Reading side-chain swaps in a nanobody against an HPt domain

The target, an HPt domain-containing protein from Rhodonellum (possibly just one domain of it): MIEDMVEGDEDFKSELVSAILHSLLELKEKYQEGATLQNAEIIQQIRHKTKPTLTMFGMERLTEVVNAGKVLIEEKGFEHTEFPKHLEDFLESIHLAIEFMKAYISLQEK

The starting nanobody: QVQLQESGGGLVAAGGSLRLSCAASGNTSRIVNMGWYRQAPGKERELVASITGRGRTNYADSVKGRFTISRDNAKNTVYLAMASLKPEDTAVYYCAAMSIERDPRDSSSYEIVVYWGQGTQVTVSS

Folding the sequences together gives this model.
């Protein structure tokens, strides 16, 4: 996937992998901020910004969790009994995606 | 800095075919992926198909076997050949291009920028 996008250009590959990781870290930070502040607009903005990246790089589980979050927040709000479990699912999903990208960067450095 | 122009939408009977085109212009050298998204009324925009510079494709399950994405690298153009169209394929189809650009606040950092076309309507009558 990433290798196909950069076509053997190692510098461009490093730039792409770094940009993906940056996007995931921003998603994690803003999602947690929005949840803490109970601010749907913060989460909506970061979801809108990052979801094309998630879908185009094939991050299916994270995309599903983010989509489920939209429905839950808009229909039931942050105080609903389902929200803590949703946030836990998001944090698990984003953690796995971030760790995958960090491992990818570590292999490049060797 | 990247502009996308879609064409090829329209009205077609169920079972019919259409071919969408998306031409990219501007600073296209840093585009890493291009594809098609669609948005039906009242629904979220969803990925339909994407293609890399080496021609690796990805499709949504709902269109596999019916839609084919292809790319003409010399023209920076992607195509979506849609066959066996169904009423549920009715949507506005958007071309997207994903570019890796320097962060304007920190030239040692990179960010993903997604460019969108204006959208083209596809309507499949039953």
């Amino acid at each position: 996937m990433i290798e196909d996008m950069v076509e053997g250009d190692e510098d461009f590959k490093s730039e792409l992998v770094s940009a993906i990781l940056h996007s995931l870290l921003e998603l994690k930070e803003k999602y947690q901020e929005g949840a803490t502040l109970q601010n749907a607009e913060i989460i909506q903005q970061i979801r809108h910004k990052t979801k094309p990246t998630l879908t185009m790089f094939g991050m299916e589980r994270l995309t599903e969790v983010v989509n489920a979050g939209k429905v839950l927040i808009e229909e039931k709000g942050f105080e609903h009994t389902e929200f803590p479990k949703h946030l836990e699912d998001f944090l698990e999903s984003i953690h796995l995606a971030i760790e995958f990208m960090k491992a990818y960067i570590s292999l490049q450095e060797k | 800095q990247v502009q996308l122009q879609e064409s090829g939408g329209g009205l077609v009977a169920a079972g019919g075919s259409l071919r969408l085109s998306c031409a990219a212009s501007g600073n296209t050298s840093r585009i890493v992926n291009m594809g098609w998204y669609r948005q039906a009324p009242g629904k979220e925009r969803e990925l339909v198909a994407s293609i890399t510079g080496r021609g690796r494709t990805n499709y949504a399950d709902s269109v596999k076997g019916r839609f084919t994405i292809s790319r003409d690298n010399a023209k920076n153009t992607v195509y979506l050949a849609m066959a066996s169209l169904k009423p549920e394929d009715t949507a506005v189809y958007y071309c997207a291009a994903m570019s890796i650009e320097r962060d304007p606040r920190d030239s040692s950092s990179y960010e993903i920028v997604v460019y969108w076309g204006q959208g083209t309507q596809v309507t499949v009558s039953s």

The site is mostly helical. On the target, M5, F12, L16, A19, I20, P52, M56 and F57 offer nonpolar surface, while D4, E7, E15 and K70 supply charges. The nanobody meets it with all three CDR loops and part of its framework. Every structure and binding outcome described here comes from computation, and none has been measured.

Residues are numbered sequentially along each chain, without an antibody numbering scheme. Swaps are always in the nanobody, and each candidate is built from and compared with the current lead, which is initially the starting design.

1. What happens when V32->F, R54->Q and I112->Y are combined? The calculation strongly disfavors them, and the starting design remains the lead. Originally, V32 in CDR1 touches target M5, F12 and L16, R54 in CDR2 meets target D4 and E7, and I112 in CDR3 lies against target A19, I20 and T53. The candidate has no reliable pose. The new rings may crowd the interface, but the three effects cannot be separated.

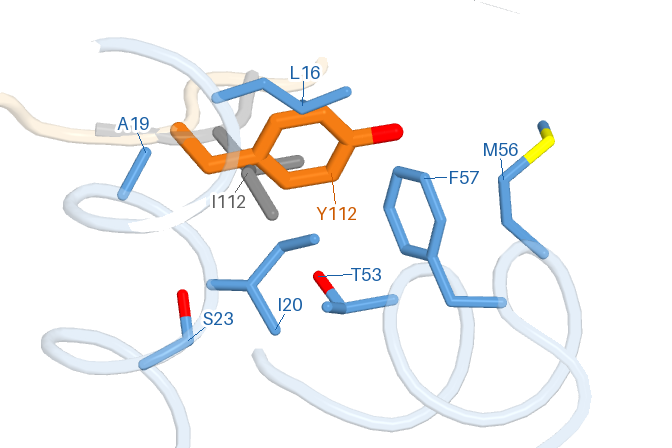
I112->Y near target A19, I20 and T53, with the old side chain in gray, the new one in orange and target residues in blue. Here and below, any dashes link polar atoms that lie close in one sampled model; the text follows the consensus of the predictions, so the two can differ.

2. How does M98->I in CDR3 fare? It is predicted to strengthen binding and becomes the current lead. Isoleucine keeps methionine's contacts with target M56 and F57 but gives up T53. Added contact does not explain the gain; a stiffer, branched side chain may simply cost less to hold against this nonpolar patch.

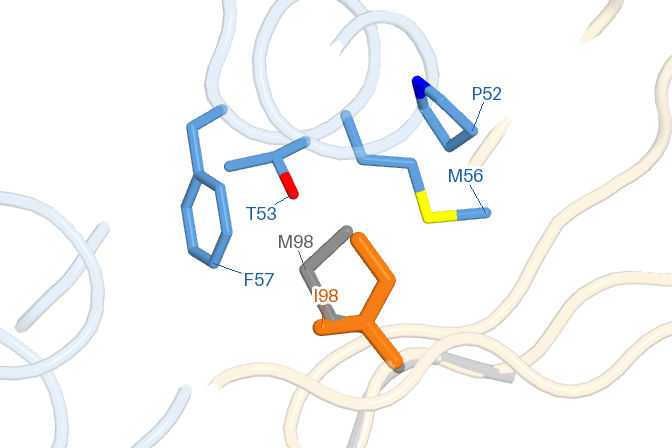
M98->I beside target T53, M56 and F57.

3. What does R54->N do in CDR2? Predicted binding is about the same, so the lead stands. Arginine touches target D4 and E7 and hydrogen-bonds to the E7 backbone. Asparagine touches both too, bonding to D4 and, through its own backbone, to E7. A positive charge seems unnecessary here, despite the acidic neighbors.

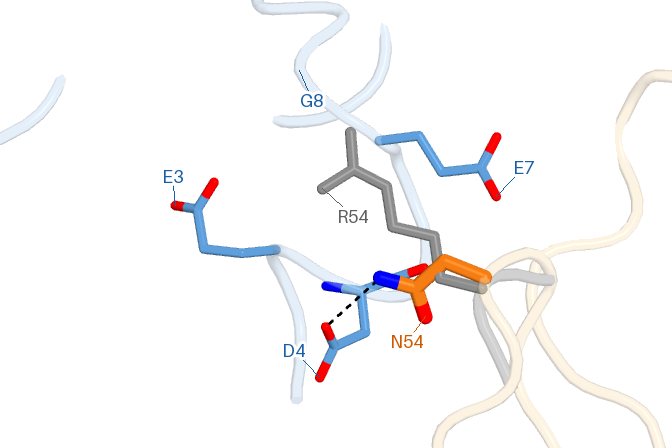
R54->N beside target D4 and E7.

4. What follows from I98->S? The modelled interaction gets weaker, and I98 stays. Serine still reaches target F57 but loses M56, and a new contact between nanobody V32 and F57 does not make up for it. A small polar group probably covers this patch less well than isoleucine or methionine.

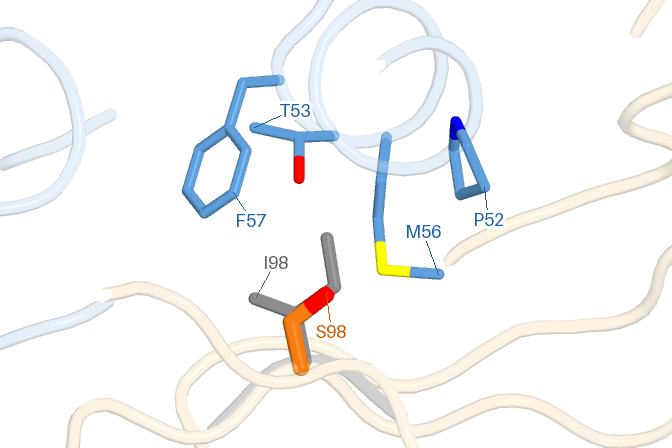
I98->S near target M56 and F57.

5. How does N33->V in CDR1 compare? This candidate outperforms the current lead in silico and replaces it. Valine gives up asparagine's hydrogen bond to the backbone of target M56 while staying against M5 and M56. Between two methionines, a nonpolar surface is plausibly worth more than that bond, since burying an amide means stripping away its water.

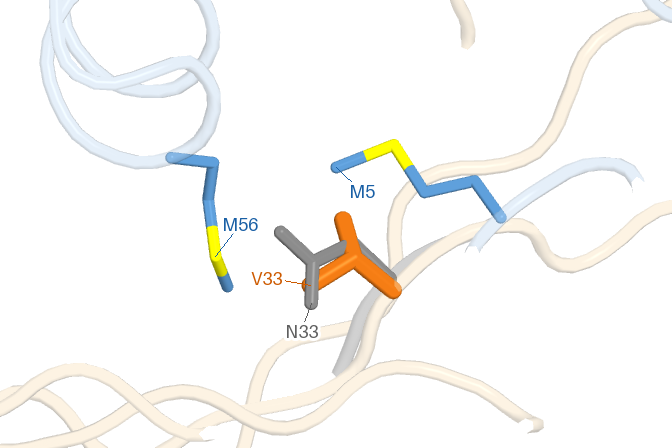
N33->V next to target M5 and M56.

6. What do R30->W, G35->F and G53->K do together? By the model, the candidate is far less likely to bind, and it is set aside. In the lead, R30 in CDR1 rests on target F12 and forms a salt bridge with E15. G35 in CDR1 only grazes target M56, as G53 in CDR2 does D4 and E7. No dependable pose emerges afterward. Removing the salt bridge or putting bulk in place of either glycine could be responsible.

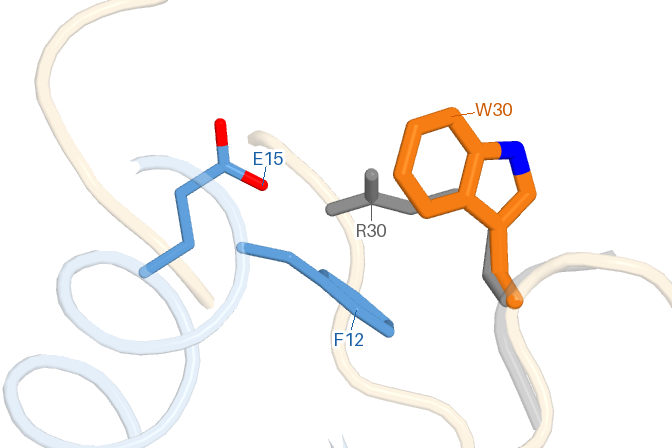
R30->W near target F12 and E15, with the variant laid onto the earlier design's pose.

7. What is the result of R30->L, A96->L and I112->V? Binding is predicted to weaken greatly, so the lead is kept. L30 loses arginine's hold on target F12 and E15, L96 in CDR3 merely brushes P52 and M56, and V112 keeps A19 and I20 but loses F57. Nanobody V32 also leaves target M5 and L16. New contacts, including a salt bridge from nanobody R54 to target D9, apparently fail to compensate, though no single swap can be blamed.

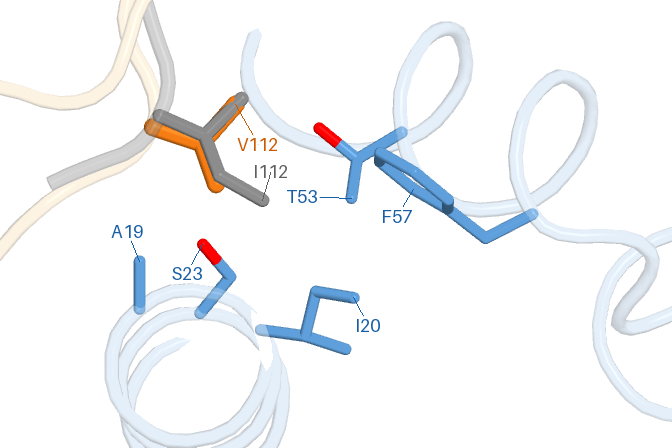
I112->V near target A19, I20 and F57.

8. Where does R54->P leave the design? The calculation finds little difference, and the lead is unchanged. Proline touches target D4 and M5 but drops the contact and hydrogen bond with E7. Nearby, nanobody T52 gains a bond to the target's D4 backbone, while V32 loses target M5 and L16. As with asparagine, position 54 appears tolerant.

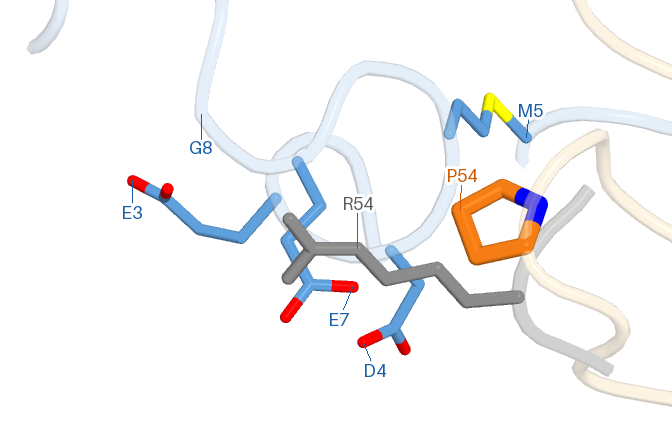
R54->P near target D4, M5 and E7.

9. What does I112->Y do by itself? The modelled interaction gets much weaker, and I112 stays. Isoleucine lies against target A19, I20 and F57, whereas tyrosine yields no credible pose. Its rigid ring is probably too large for the space. This swap could also have been enough to account for candidate 1.

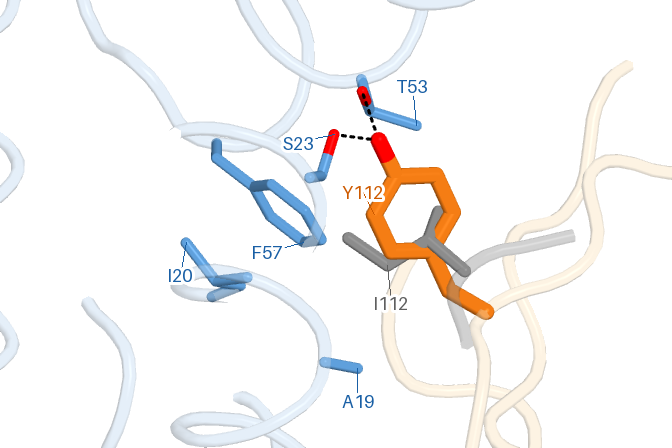
I112->Y among target A19, I20 and F57.

10. How does V33->F fare? It underperforms by a wide margin in silico and is dropped. Phenylalanine still touches target M5 and M56, but nanobody V32 loses M5 and L16, and nanobody T52 loses target D4. The ring may push its neighbors off the surface, suggesting that size matters here as well as nonpolar character.

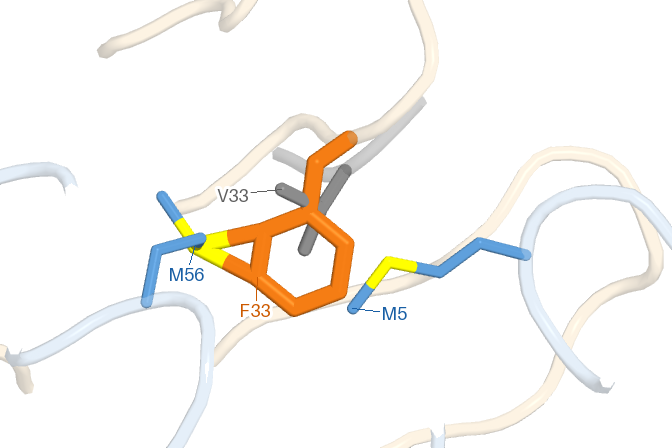
V33->F next to target M5 and M56.

11. What comes of M34->T, I100->V and E111->I? The calculation favors the set, and all three swaps enter the current lead. Position 34 in CDR1 hardly touches target M56 before or after. In CDR3, V100 keeps target F12, E15 and L16 but releases A19, and I111 settles against H22, where glutamate only skimmed A19. The backbone of nanobody R54 also gains a hydrogen bond to target E7. The H22 contact may help, but the credit belongs to the set.

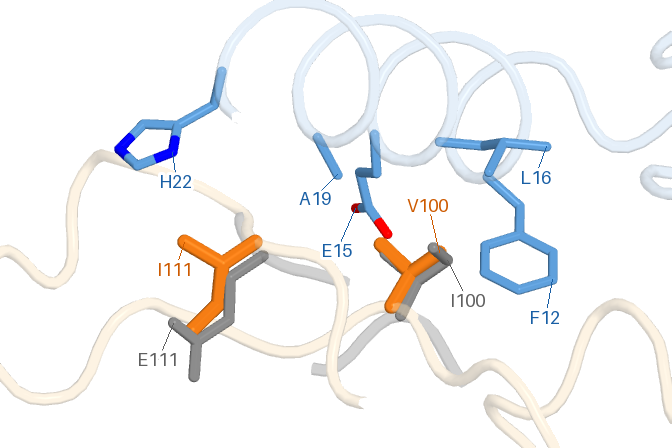
I100->V and E111->I near target F12, E15, L16, A19 and H22.

12. What is the effect of I112->W? It is predicted to weaken binding sharply, and the lead holds. Isoleucine's contacts with target A19 and F57 give way to a complex the model cannot place with confidence. Like tyrosine, tryptophan seems too bulky for this spot.

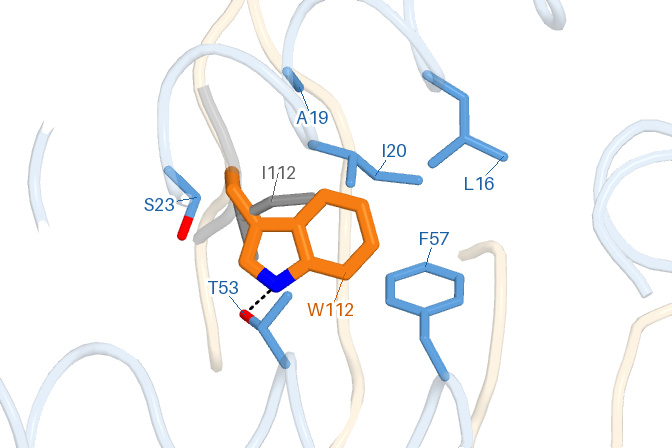
I112->W among target A19, I20 and F57.

13. How does A96->P compare? The model rates it less likely to bind, so A96 is retained. Both residues scarcely reach target M56, and direct contacts explain little. The backbone bond from nanobody R54 to target E7 disappears, and proline may distort the strand leading into CDR3.

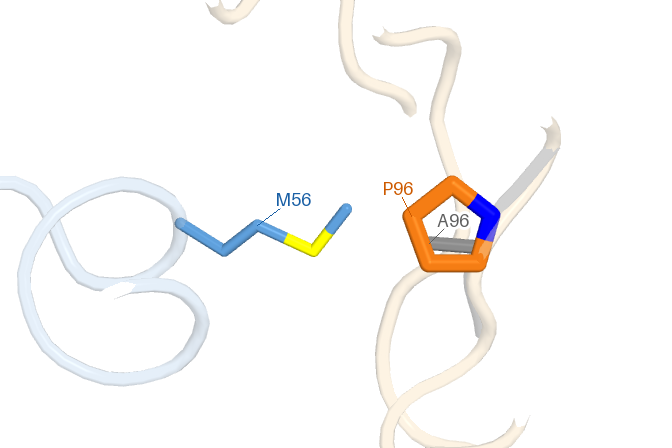
A96->P near target M56.

14. What happens with T28->V, N58->K and I112->L? The modelled interaction is essentially unchanged, and the lead stays. Position 28 in CDR1 has no lasting target contact either way, and K58 in CDR2 gains only a faint touch on target G58. L112 keeps target A19 and F57 and adds I20 and T53. Leucine seems to fit where the rings do not, although its extra contacts bring no net gain in this combination.

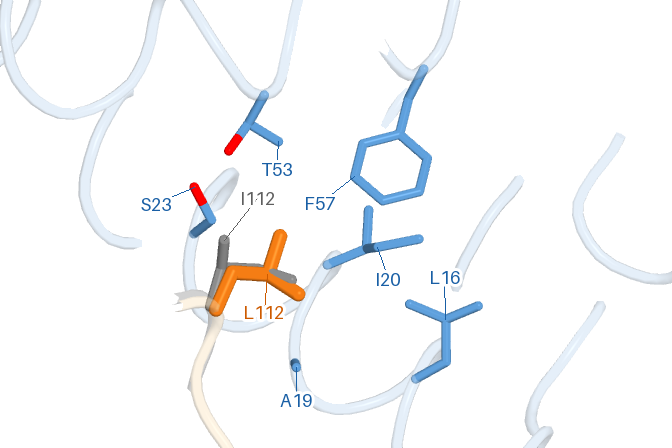
I112->L among target A19, I20, T53 and F57.

15. What do S50->T, D103->Y and Y110->R do together? The calculation disfavors them, and none is kept. Position 50 in CDR2 still only grazes target M56. In CDR3, Y103 loses aspartate's slight contact with target H22, and R110 trades tyrosine's hydrogen bond to E15 for a salt bridge while also reaching A19. Nanobody I111 loses target H22, which may contribute. A new salt bridge does not guarantee a better prediction.

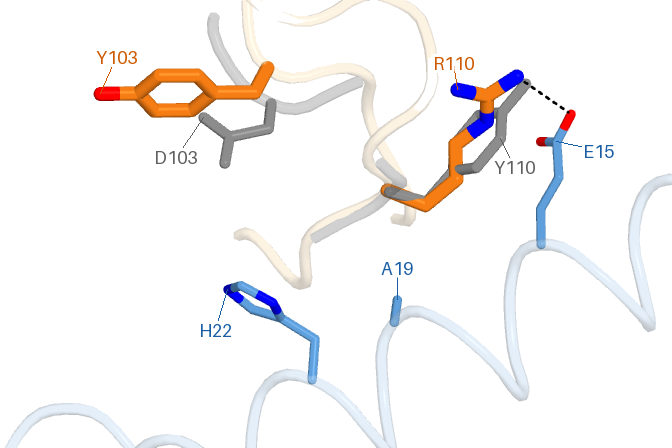
Y110->R and D103->Y near target E15, A19 and H22.

16. What follows from S50->F, D103->R and I111->V? Predicted binding weakens greatly, leaving the lead in place. F50 now presses on target M56 and R103 hydrogen-bonds to H22, both from positions that made little contact before. V111 keeps H22, while nanobody R54 loses its backbone bond to target E7. The contacts do not explain so large a drop, though crowding by the bigger side chains is possible.

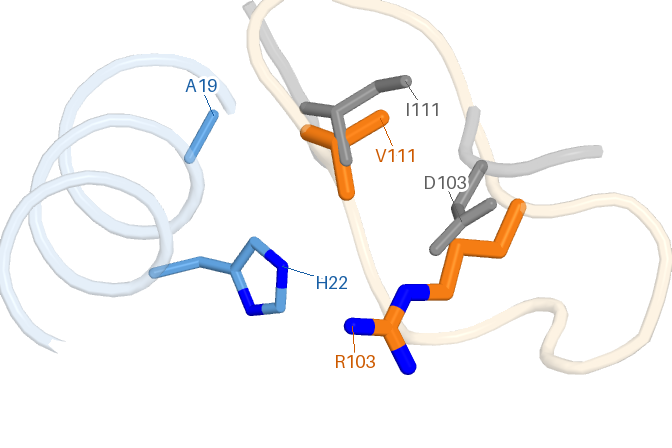
I111->V and D103->R near target A19 and H22.

17. How does Y110->H fare? It performs about as well as the current lead in silico and is not adopted. Histidine stays against target E15 without tyrosine's hydrogen bond, and nanobody R56 picks up target M1. That bond appears dispensable, at least with another ring in place.

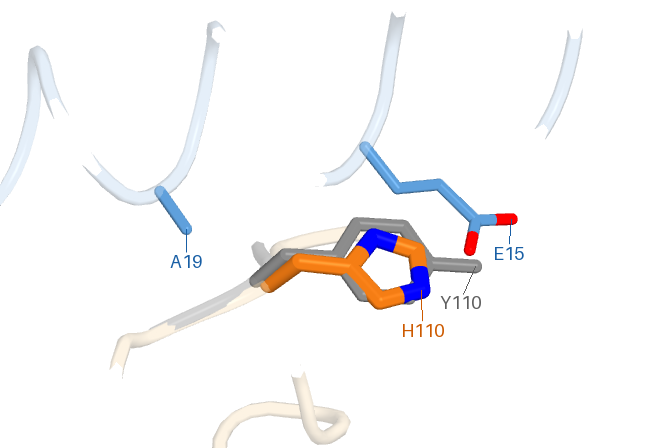
Y110->H near target E15 and A19.

18. What does G53->S do? The model sees no clear change in binding, so G53 remains. Glycine just brushes target E7, whereas serine hydrogen-bonds to the backbone of D4 and M5. Nanobody R54 loses its backbone bond to target E7, so the gains and the loss may cancel.

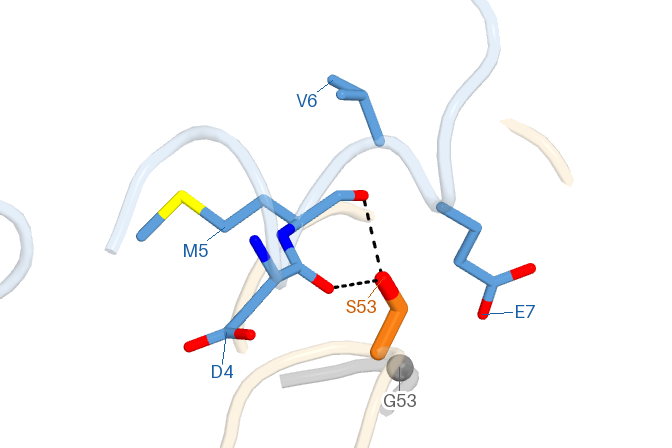
G53->S near target D4, M5 and E7.

The best design overall is candidate 11, carrying N33->V, M34->T, M98->I, I100->V and E111->I. Its modelled interface is confident, and it is predicted to bind far better than the starting nanobody.

Its sequence: QVQLQESGGGLVAAGGSLRLSCAASGNTSRIVVTGWYRQAPGKERELVASITGRGRTNYADSVKGRFTISRDNAKNTVYLAMASLKPEDTAVYYCAAISVERDPRDSSSYIIVVYWGQGTQVTVSS

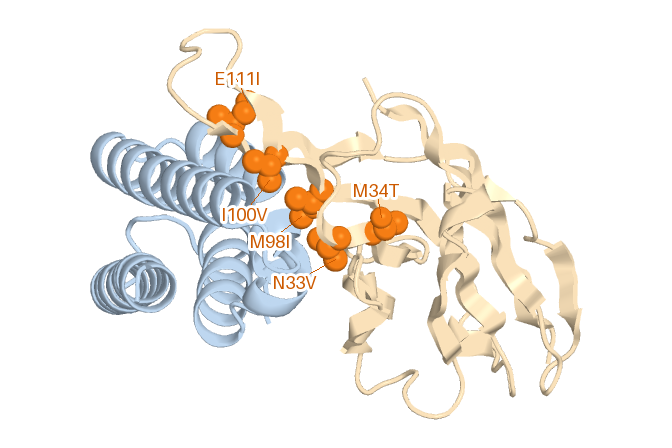
The whole final complex, with the target in pale blue, the nanobody in pale orange and side chains that differ from the start as orange spheres.

For this target, the predictions favor compact, branched, nonpolar side chains at the center of the interface. The clearest cases are nanobody V33 against target M5 and M56, and I98 against M56 and F57. Position 112 suits isoleucine, and apparently leucine, against target A19 and F57. Nanobody V32 and V100 cover target F12 and L16, and I111 reaches H22, though none of these three is tested alone.

Around that center, the best model keeps salt bridges from nanobody R30, R56 and E44 to target E15, D4 and K70, respectively. Framework Y37 hydrogen-bonds to target T55 and the P52 backbone, while L47 and W116 add contact in the same region. These are retained features whose individual worth is unknown. Position 54 accepts quite different residues, 110 accepts histidine and 53 accepts serine.

The predictions argue against aromatic rings at 33 and 112, serine at 98 and proline at 96. Replacing R30 or putting large residues at 35, 50 or 53 also calls for caution, although those swaps appear only in combinations. Overall, the calculation favors a close nonpolar fit over added bulk or extra polar bonds.